Interviewer: What is the starting design, and how does it sit on its target?

The target is a TfoX C-terminal domain-containing protein from Planctomycetota, possibly just one domain of it: MPDDCTPIAQLRNLGVACERDLNAVQIYTLGDIKELGIEKTFEVLMLGRIARGARHRNGGGTTFNAVYLYALYGAVHDIDWRAIPDVKKSRFKELTARMRKEHGS

The starting binder is a nanobody: QVKLQESGGGLVQPGESLTLSCAVSVRTAWLNSVGWYRQAPGKQREMVASITAIGITTYLDSVKGRFTVSRDNTKNTVKLQMNSLKPEDTAIYYCNAKDRLEGIDYDYWGQGTQVTVSS

This is the structural model for those sequences.
């Protein structure tokens, strides 16, 4: 199990590209994700990507894609994002749909 | 809990400038928006300027072109540059931060700093 000081790119499901995006919004470690919570981390990540011009209008990977929530959940629980519980996947899809409405995406 | 501390208020002459600063106790990149409100005696608190997480700014019509809001996420500070001050700008100025967590909206407020523009 990674400790709270573990950098983003060393966490399961997350790599250097995700680390760059998270670091740009002052999220540097597993501890930061745990402090902020998975759902808020996802929101801050997506809004930060929009601010840097990474927006995609058709709802793809830069517009509140639920796969990022799966990846974050797995990173916190040290689980492959494909293997997270189906109940969690369903919850995250509902959450991302709601966030798309709230942020006009 | 988000704590906000304003500084930079004072007494100035019409046409002068002031810079208000707000120290924020959390990483400002994590907040949905930050900004400034003001309240003059006998009036309701009104939004003066705000800046969202994605950099969208909004200003009260009467301050557009004179006031500039900015934030420095590396220093966790929010600033309001106030130029060409008028007696009508006299008020207590409050730093504000807005956050949305699990569908619940949170508002955080500083204690306020007085700005007085002599008539």
């Amino acid at each position: 199990m990674p400790d709270d000081c573990t950098p983003i790119a060393q966490l399961r499901n997350l790599g250097v590209a995700c680390e760059r995006d998270l670091n740009a919004v002052q999220i540097y470690t597993l501890g930061d994700i745990k402090e902020l919570g998975i759902e808020k981390t996802f929101e801050v990540l997506m809004l930060g990507r929009i601010a840097r011009g990474a927006r995609h209008r058709n709802g793809g990977g830069t517009t509140f894609n639920a796969v990022y929530l799966y990846a974050l959940y797995g990173a916190v629980h040290d689980i492959d994002w494909r293997a997270i519980p189906d109940v969690k996947k369903s919850r995250f899809k509902e959450l991302t749909a709601r966030m798309r409405k709230e942020h006009g995406s | 809990q988000v704590k906000l501390q304003e500084s930079g208020g004072g007494l100035v002459q019409p046409g002068e400038s002031l810079t208000l600063s707000c120290a924020v106790s959390v990483r400002t990149a994590w907040l949905n928006s930050v900004g400034w409100y003001r309240q003059a005696p006998g009036k309701q608190r009104e939004m003066v300027a705000s800046i969202t997480a994605i950099g969208i700014t909004t200003y009260l019509d009467s301050v557009k072109g004179r006031f500039t809001v900015s934030r420095d996420n590396t220093k966790n500070t929010v600033k309001l540059q106030m130029n060409s001050l008028k007696p009508e700008d006299t008020a207590i100025y409050y730093c504000n931060a807005k956050d949305r967590l699990e569908g619940i909206d949170y508002d955080y407020w500083g204690q306020g700093t007085q700005v007085t523009v002599s008539s």

Designer: Both the complex structures and the effects on binding are computed, not measured. Numbering runs sequentially along each chain, without an antibody scheme. The binder's CDR1 lies against target residues Val25, Gln26, Ile27 and Leu36. CDR2 rests on a helical patch of Leu47, Ile50 and Ala51, and CDR3 gathers around the target's Lys40.

Interviewer: What does D105E do in CDR3?

Designer: Predicted binding is essentially unchanged. Neither Asp105 nor the longer Glu holds a steady contact with the target. The binder's Thr28 gains a backbone hydrogen bond to target Gln26, but the starting design remains the running best.

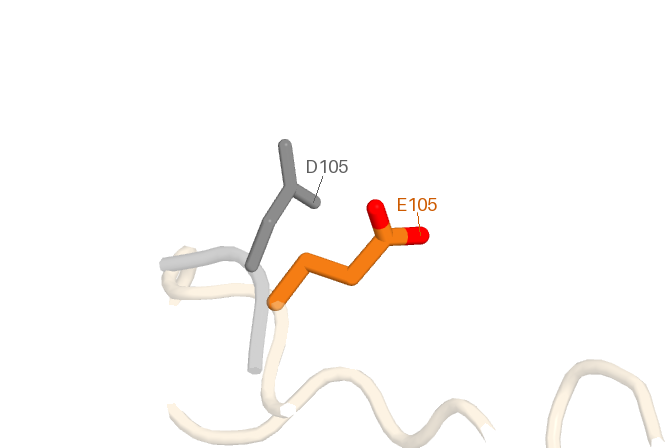
D105E, with no target residue near enough to draw; close-ups show the old side chain in gray, the new in orange and target residues in blue. These views use one predicted model apiece and draw its polar contacts as dashes; the text counts only contacts that most of the models share.

Interviewer: And T52N in CDR2?

Designer: It is predicted to diminish binding and is dropped. Thr52 has no lasting target contact, yet the Asn mutant cannot be placed reliably on the target. The contacts don't explain why.

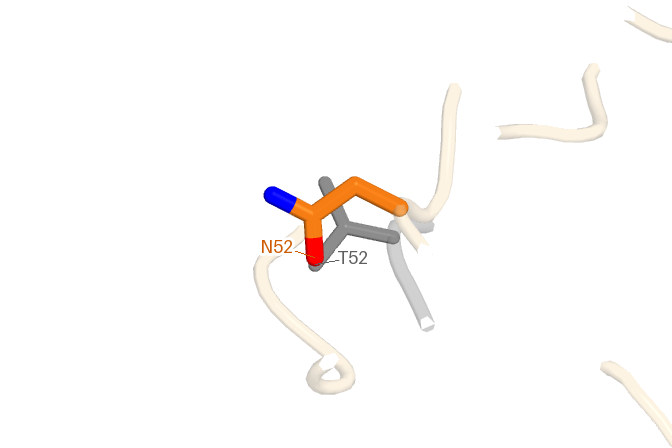
T52N, with no target residue close enough to show.

Interviewer: How about T28I in CDR1?

Designer: This too is expected to diminish binding, so Thr stays. Thr28 only grazes target Gln26, and with Ile the binding arrangement becomes uncertain. A larger, nonpolar side chain may sit poorly beside that polar residue.

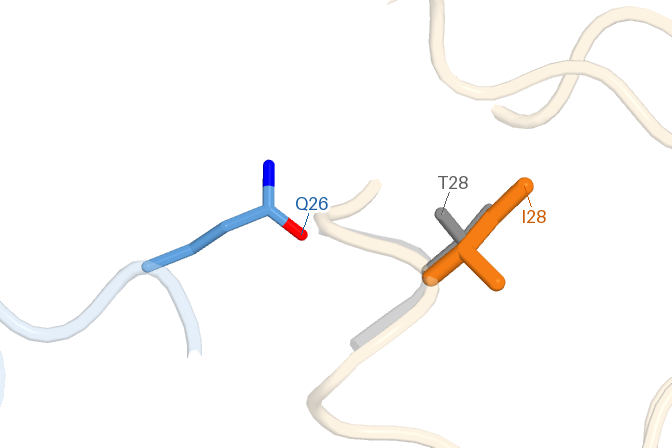
T28I beside target Gln26.

Interviewer: What if R27I, A29N and I54V come together?

Designer: The trio is predicted to diminish binding sharply and is discarded. Arg27 had hydrogen-bonded to the backbone of target Gln26 and formed a salt bridge with Asp32. Ala29 lay against Val25 and Gln26, and Ile54 against Leu47, Ile50 and Ala51. No dependable complex emerges, and this mutant cannot apportion the blame.

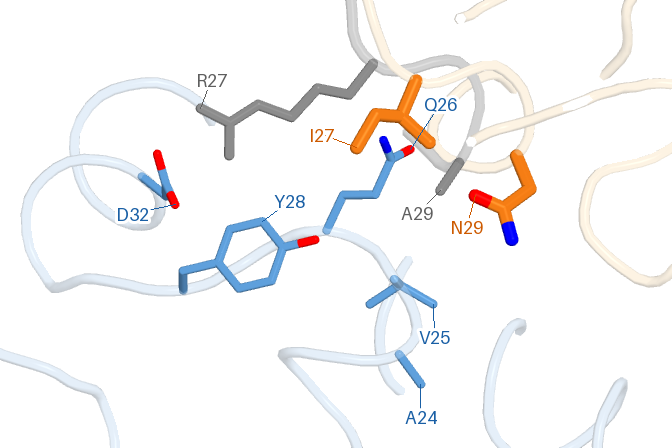
A29N and R27I, overlaid on the earlier design's pose, with target Ala24, Val25, Gln26, Tyr28 and Asp32.

Interviewer: What happens with D99N in CDR3?

Designer: It is predicted to boost binding and becomes the running best. Asp99's salt bridge with target Lys40 turns into a hydrogen bond from Asn. Elsewhere, the binder's Ala29 loses its backbone hydrogen bond to Gln26, and Trp30 its contact with Glu35. Those losses don't explain a gain. Possibly a neutral amide suits this spot because it still engages Lys40 while bringing less negative charge toward the target's Glu39 and Glu43.

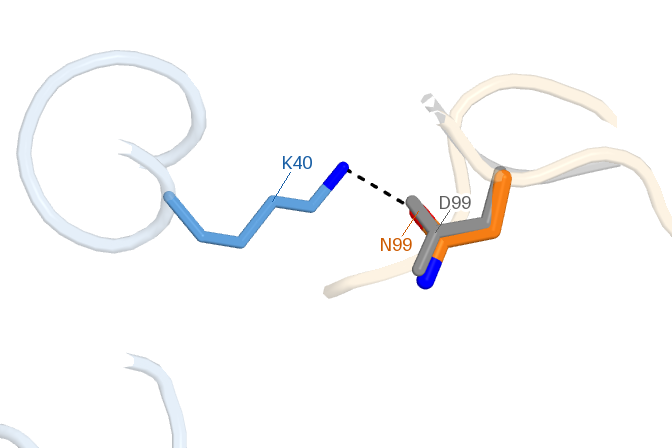
D99N with target Lys40.

Interviewer: And T52N on this new background?

Designer: This time predicted binding holds about level, and the mutation is not kept. Neither Thr nor Asn steadily touches the target. Its effect seems to depend on the surrounding sequence.

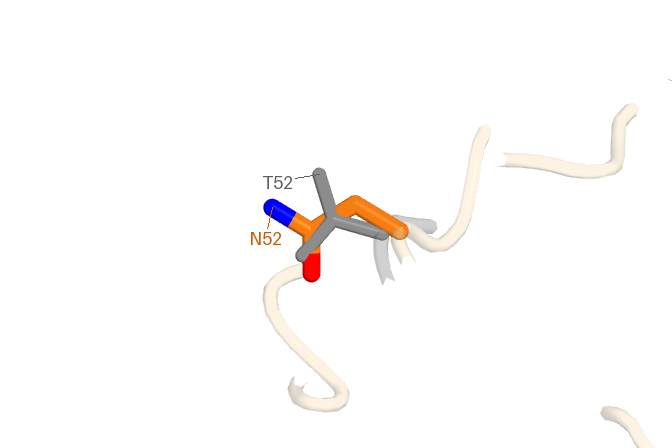
T52N, with no target residue within drawing range.

Interviewer: What about W30K in CDR1?

Designer: That is predicted to diminish binding severely, so Trp stays. Trp30 rests against target Gln26, Ile27 and Leu36, donates a hydrogen bond to the backbone of Val25, and bonds to Lys40 through its own backbone. The Lys mutant has no trustworthy placement. A flexible, charged chain probably cannot replace a broad ring that both covers nonpolar surface and makes a directed hydrogen bond.

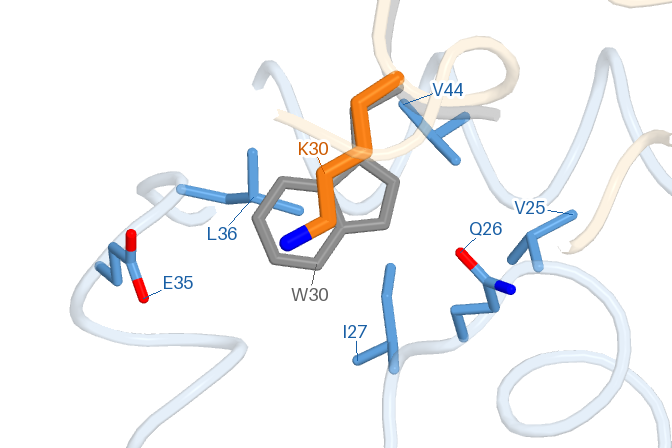
W30K, overlaid on the earlier design's pose, with target Val25, Gln26, Ile27, Glu35, Leu36 and Val44.

Interviewer: How does R27I fare alone?

Designer: Even alone, it is expected to diminish binding greatly, and it is rejected. Ile can supply neither Arg27's hydrogen bond to the target's Gln26 backbone nor its salt bridge with Asp32, and the modelled complex becomes unreliable. This mutation could account for the earlier trio's result, though that doesn't clear the other two.

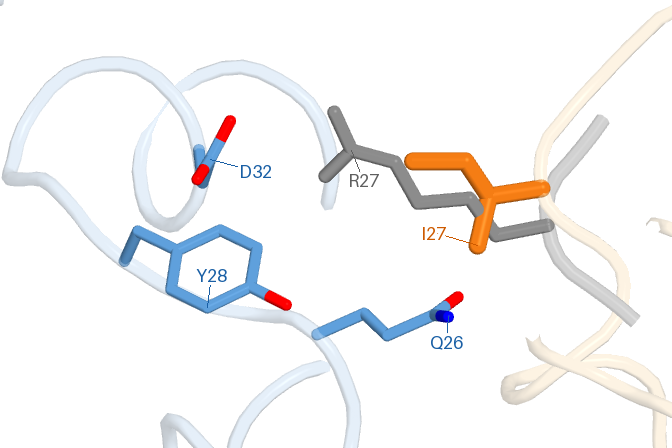
R27I, overlaid on the earlier design's pose, with target Gln26, Tyr28 and Asp32.

Interviewer: And R100Y in CDR3?

Designer: The prediction is that it diminishes binding, so Arg remains. Tyr keeps the backbone hydrogen bond to target Lys40 but loses the salt bridge to the target's Glu102. In CDR1, Ala29 and Trp30 gain hydrogen bonds to Gln26, and Trp30 touches Glu35 again. Those gains apparently don't make up for a positive charge facing acidic surface.

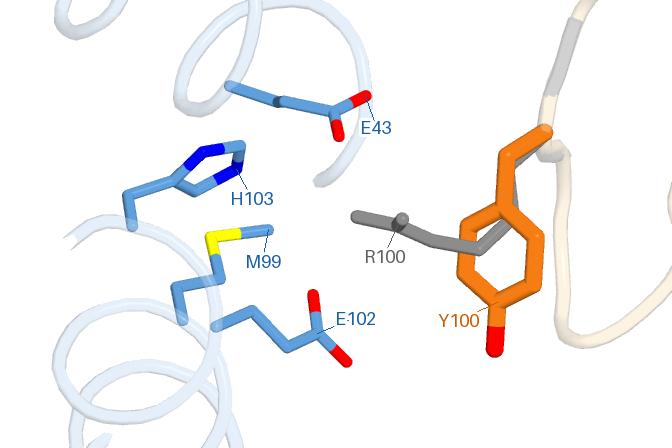
R100Y with target Glu43, Met99, Glu102 and His103.

Interviewer: What does N99P do?

Designer: It is predicted to diminish binding drastically and is set aside. Asn99 hydrogen-bonds to target Lys40, whereas the Pro mutant finds no convincing fit. Proline has no polar side chain for that bond, and its rigid ring may also distort CDR3.

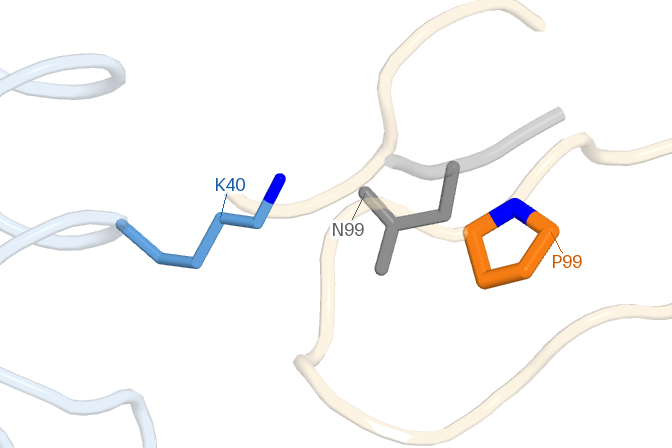
N99P with target Lys40.

Interviewer: What about E102F, at the binder's own Glu102?

Designer: It is expected to diminish binding and isn't carried forward. This CDR3 residue only brushes target Glu39, so removing a like charge might seem helpful, yet the Phe mutant's position on the target is uncertain. So faint a contact explains little.

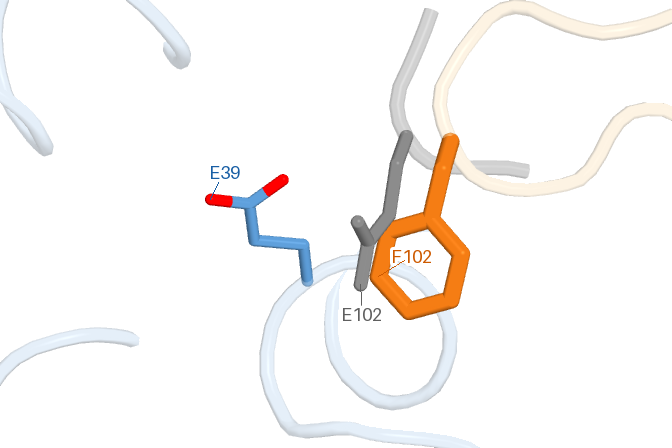
The binder's E102F near target Glu39.

Interviewer: And R27I, L101I and E102V together?

Designer: They are predicted to diminish binding heavily, leaving the running best as it is. Previously Arg27 held target Gln26 and Asp32, Leu101 leaned on Lys40, and the binder's Glu102 skimmed Glu39. Now no credible complex appears. Since R27I is so damaging alone, we learn little about the two CDR3 mutations.

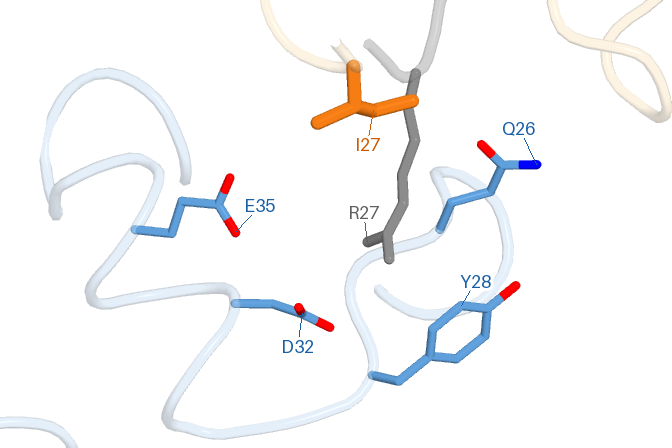
R27I, overlaid on the earlier design's pose, with target Gln26, Tyr28, Asp32 and Glu35.

Interviewer: How does A29V in CDR1 turn out?

Designer: It is predicted to boost binding greatly, giving a new running best. Where Ala29 touched only target Val25, Val reaches both Val25 and Gln26. Its two extra methyl groups probably fill the space against this loop more snugly. The binder's Arg27 loses its salt bridge to Asp32 along the way, so that bridge appears dispensable here.

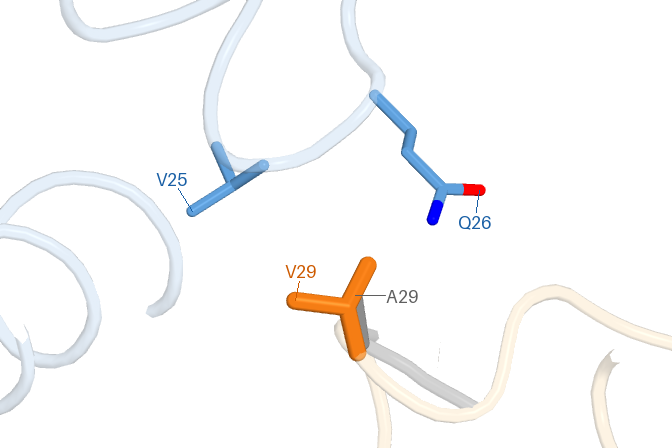
A29V with target Val25 and Gln26.

Interviewer: What about combining T52N, T57I and D105E?

Designer: Together they are predicted to boost binding, and all three join the running best. None of these positions, two in CDR2 and one in CDR3, makes a steady target contact before or after, so contacts offer no explanation. T52N and D105E brought no gain singly on earlier backgrounds, but T57I never appears alone and cannot be given the credit.

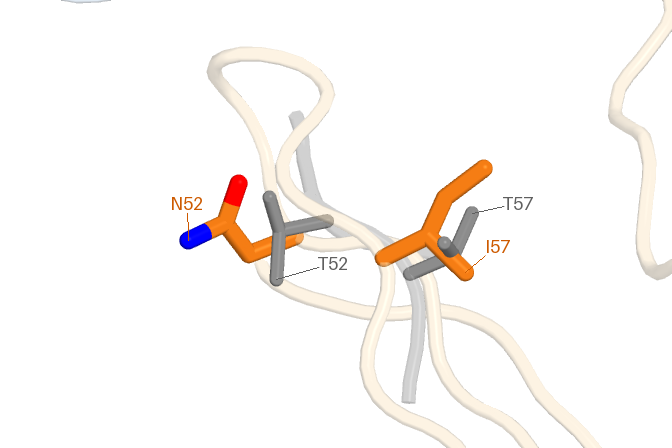
T52N and T57I, with no target residue near enough to draw.

Interviewer: And I54F in CDR2?

Designer: It is expected to diminish binding steeply, so Ile is retained. Ile54 nestles against target Leu47, Ile50 and Ala51. Phe keeps the first two but trades Ala51 for His103. Both side chains are hydrophobic, which suggests that shape matters: the flat ring may fit this helical patch less well than a branched chain.

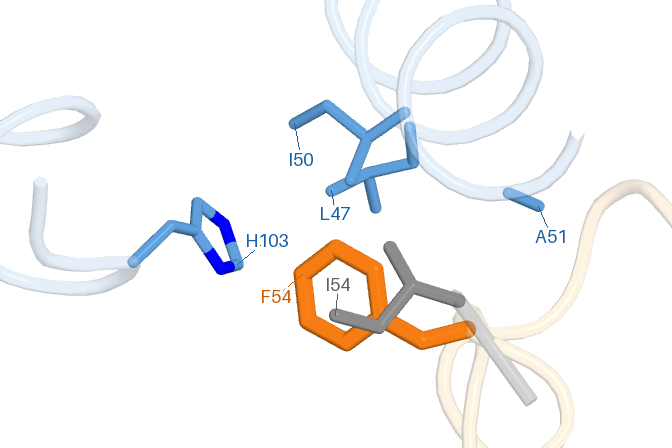
I54F with target Leu47, Ile50, Ala51 and His103.

Interviewer: What do V29F, N32V and I54T do together?

Designer: This mutant is predicted to diminish binding substantially and is not kept. Before, Val29 fitted against target Val25 and Gln26, Asn32 hydrogen-bonded to Lys40 and Glu43, and Ile54 covered its nonpolar patch. Afterward, the binder has no reliable placement. Phe may crowd the loop, Val cannot make Asn's side-chain bonds, and Thr is smaller and more polar than Ile, but their effects can't be separated.

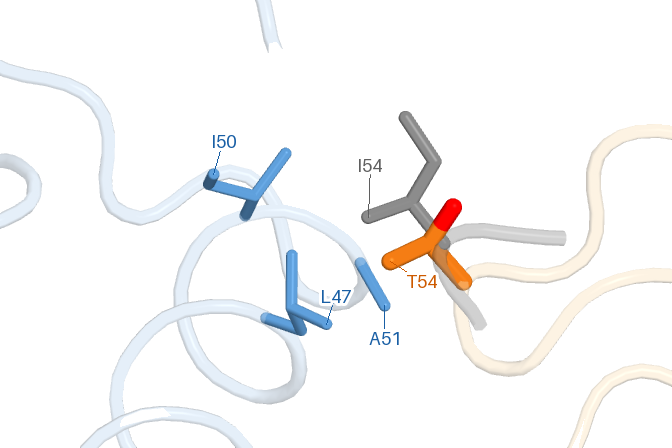
I54T, overlaid on the earlier design's pose, with target Leu47, Ile50 and Ala51.

Interviewer: Which design is best overall?

Designer: The one carrying A29V, T52N, T57I, D99N and D105E. It is predicted to bind far better than the start, with a confidently modelled interface.

Its sequence is: QVKLQESGGGLVQPGESLTLSCAVSVRTVWLNSVGWYRQAPGKQREMVASINAIGIITYLDSVKGRFTVSRDNTKNTVKLQMNSLKPEDTAIYYCNAKNRLEGIEYDYWGQGTQVTVSS

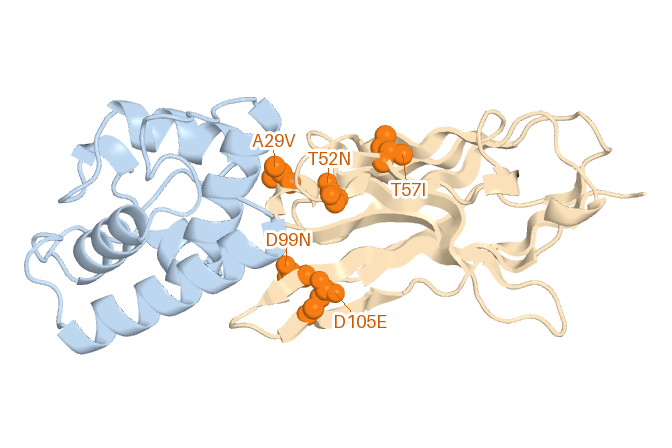
The whole final complex, with the target in pale blue, the binder in pale orange and side chains that differ from the start as orange spheres.

Interviewer: So what does this target want from a binder?

Designer: In CDR1, the predictions favor Arg27 hydrogen-bonding to target Gln26, a compact nonpolar Val29 against Val25 and Gln26, and Trp30 covering Ile27, Leu36 and Val44 while bonding to Val25's backbone. In CDR2, they favor a branched aliphatic Ile54 on the target's Leu47, Ile50 and Ala51, with Ala53 alongside.

Around target Lys40, they favor neutral Asn over Asp at binder position 99, and a positive Arg100 pairing with the target's Glu43 and Glu102. The binder's Asn32 and Leu101 also meet Lys40, though neither is changed alone.

The predictions argue against Ile at binder positions 27 or 28, Lys at 30, Pro at 99, and aromatic replacements at 54, 100 or 102. Mutations away from the interface can matter too, but their predicted value may shift with the rest of the sequence.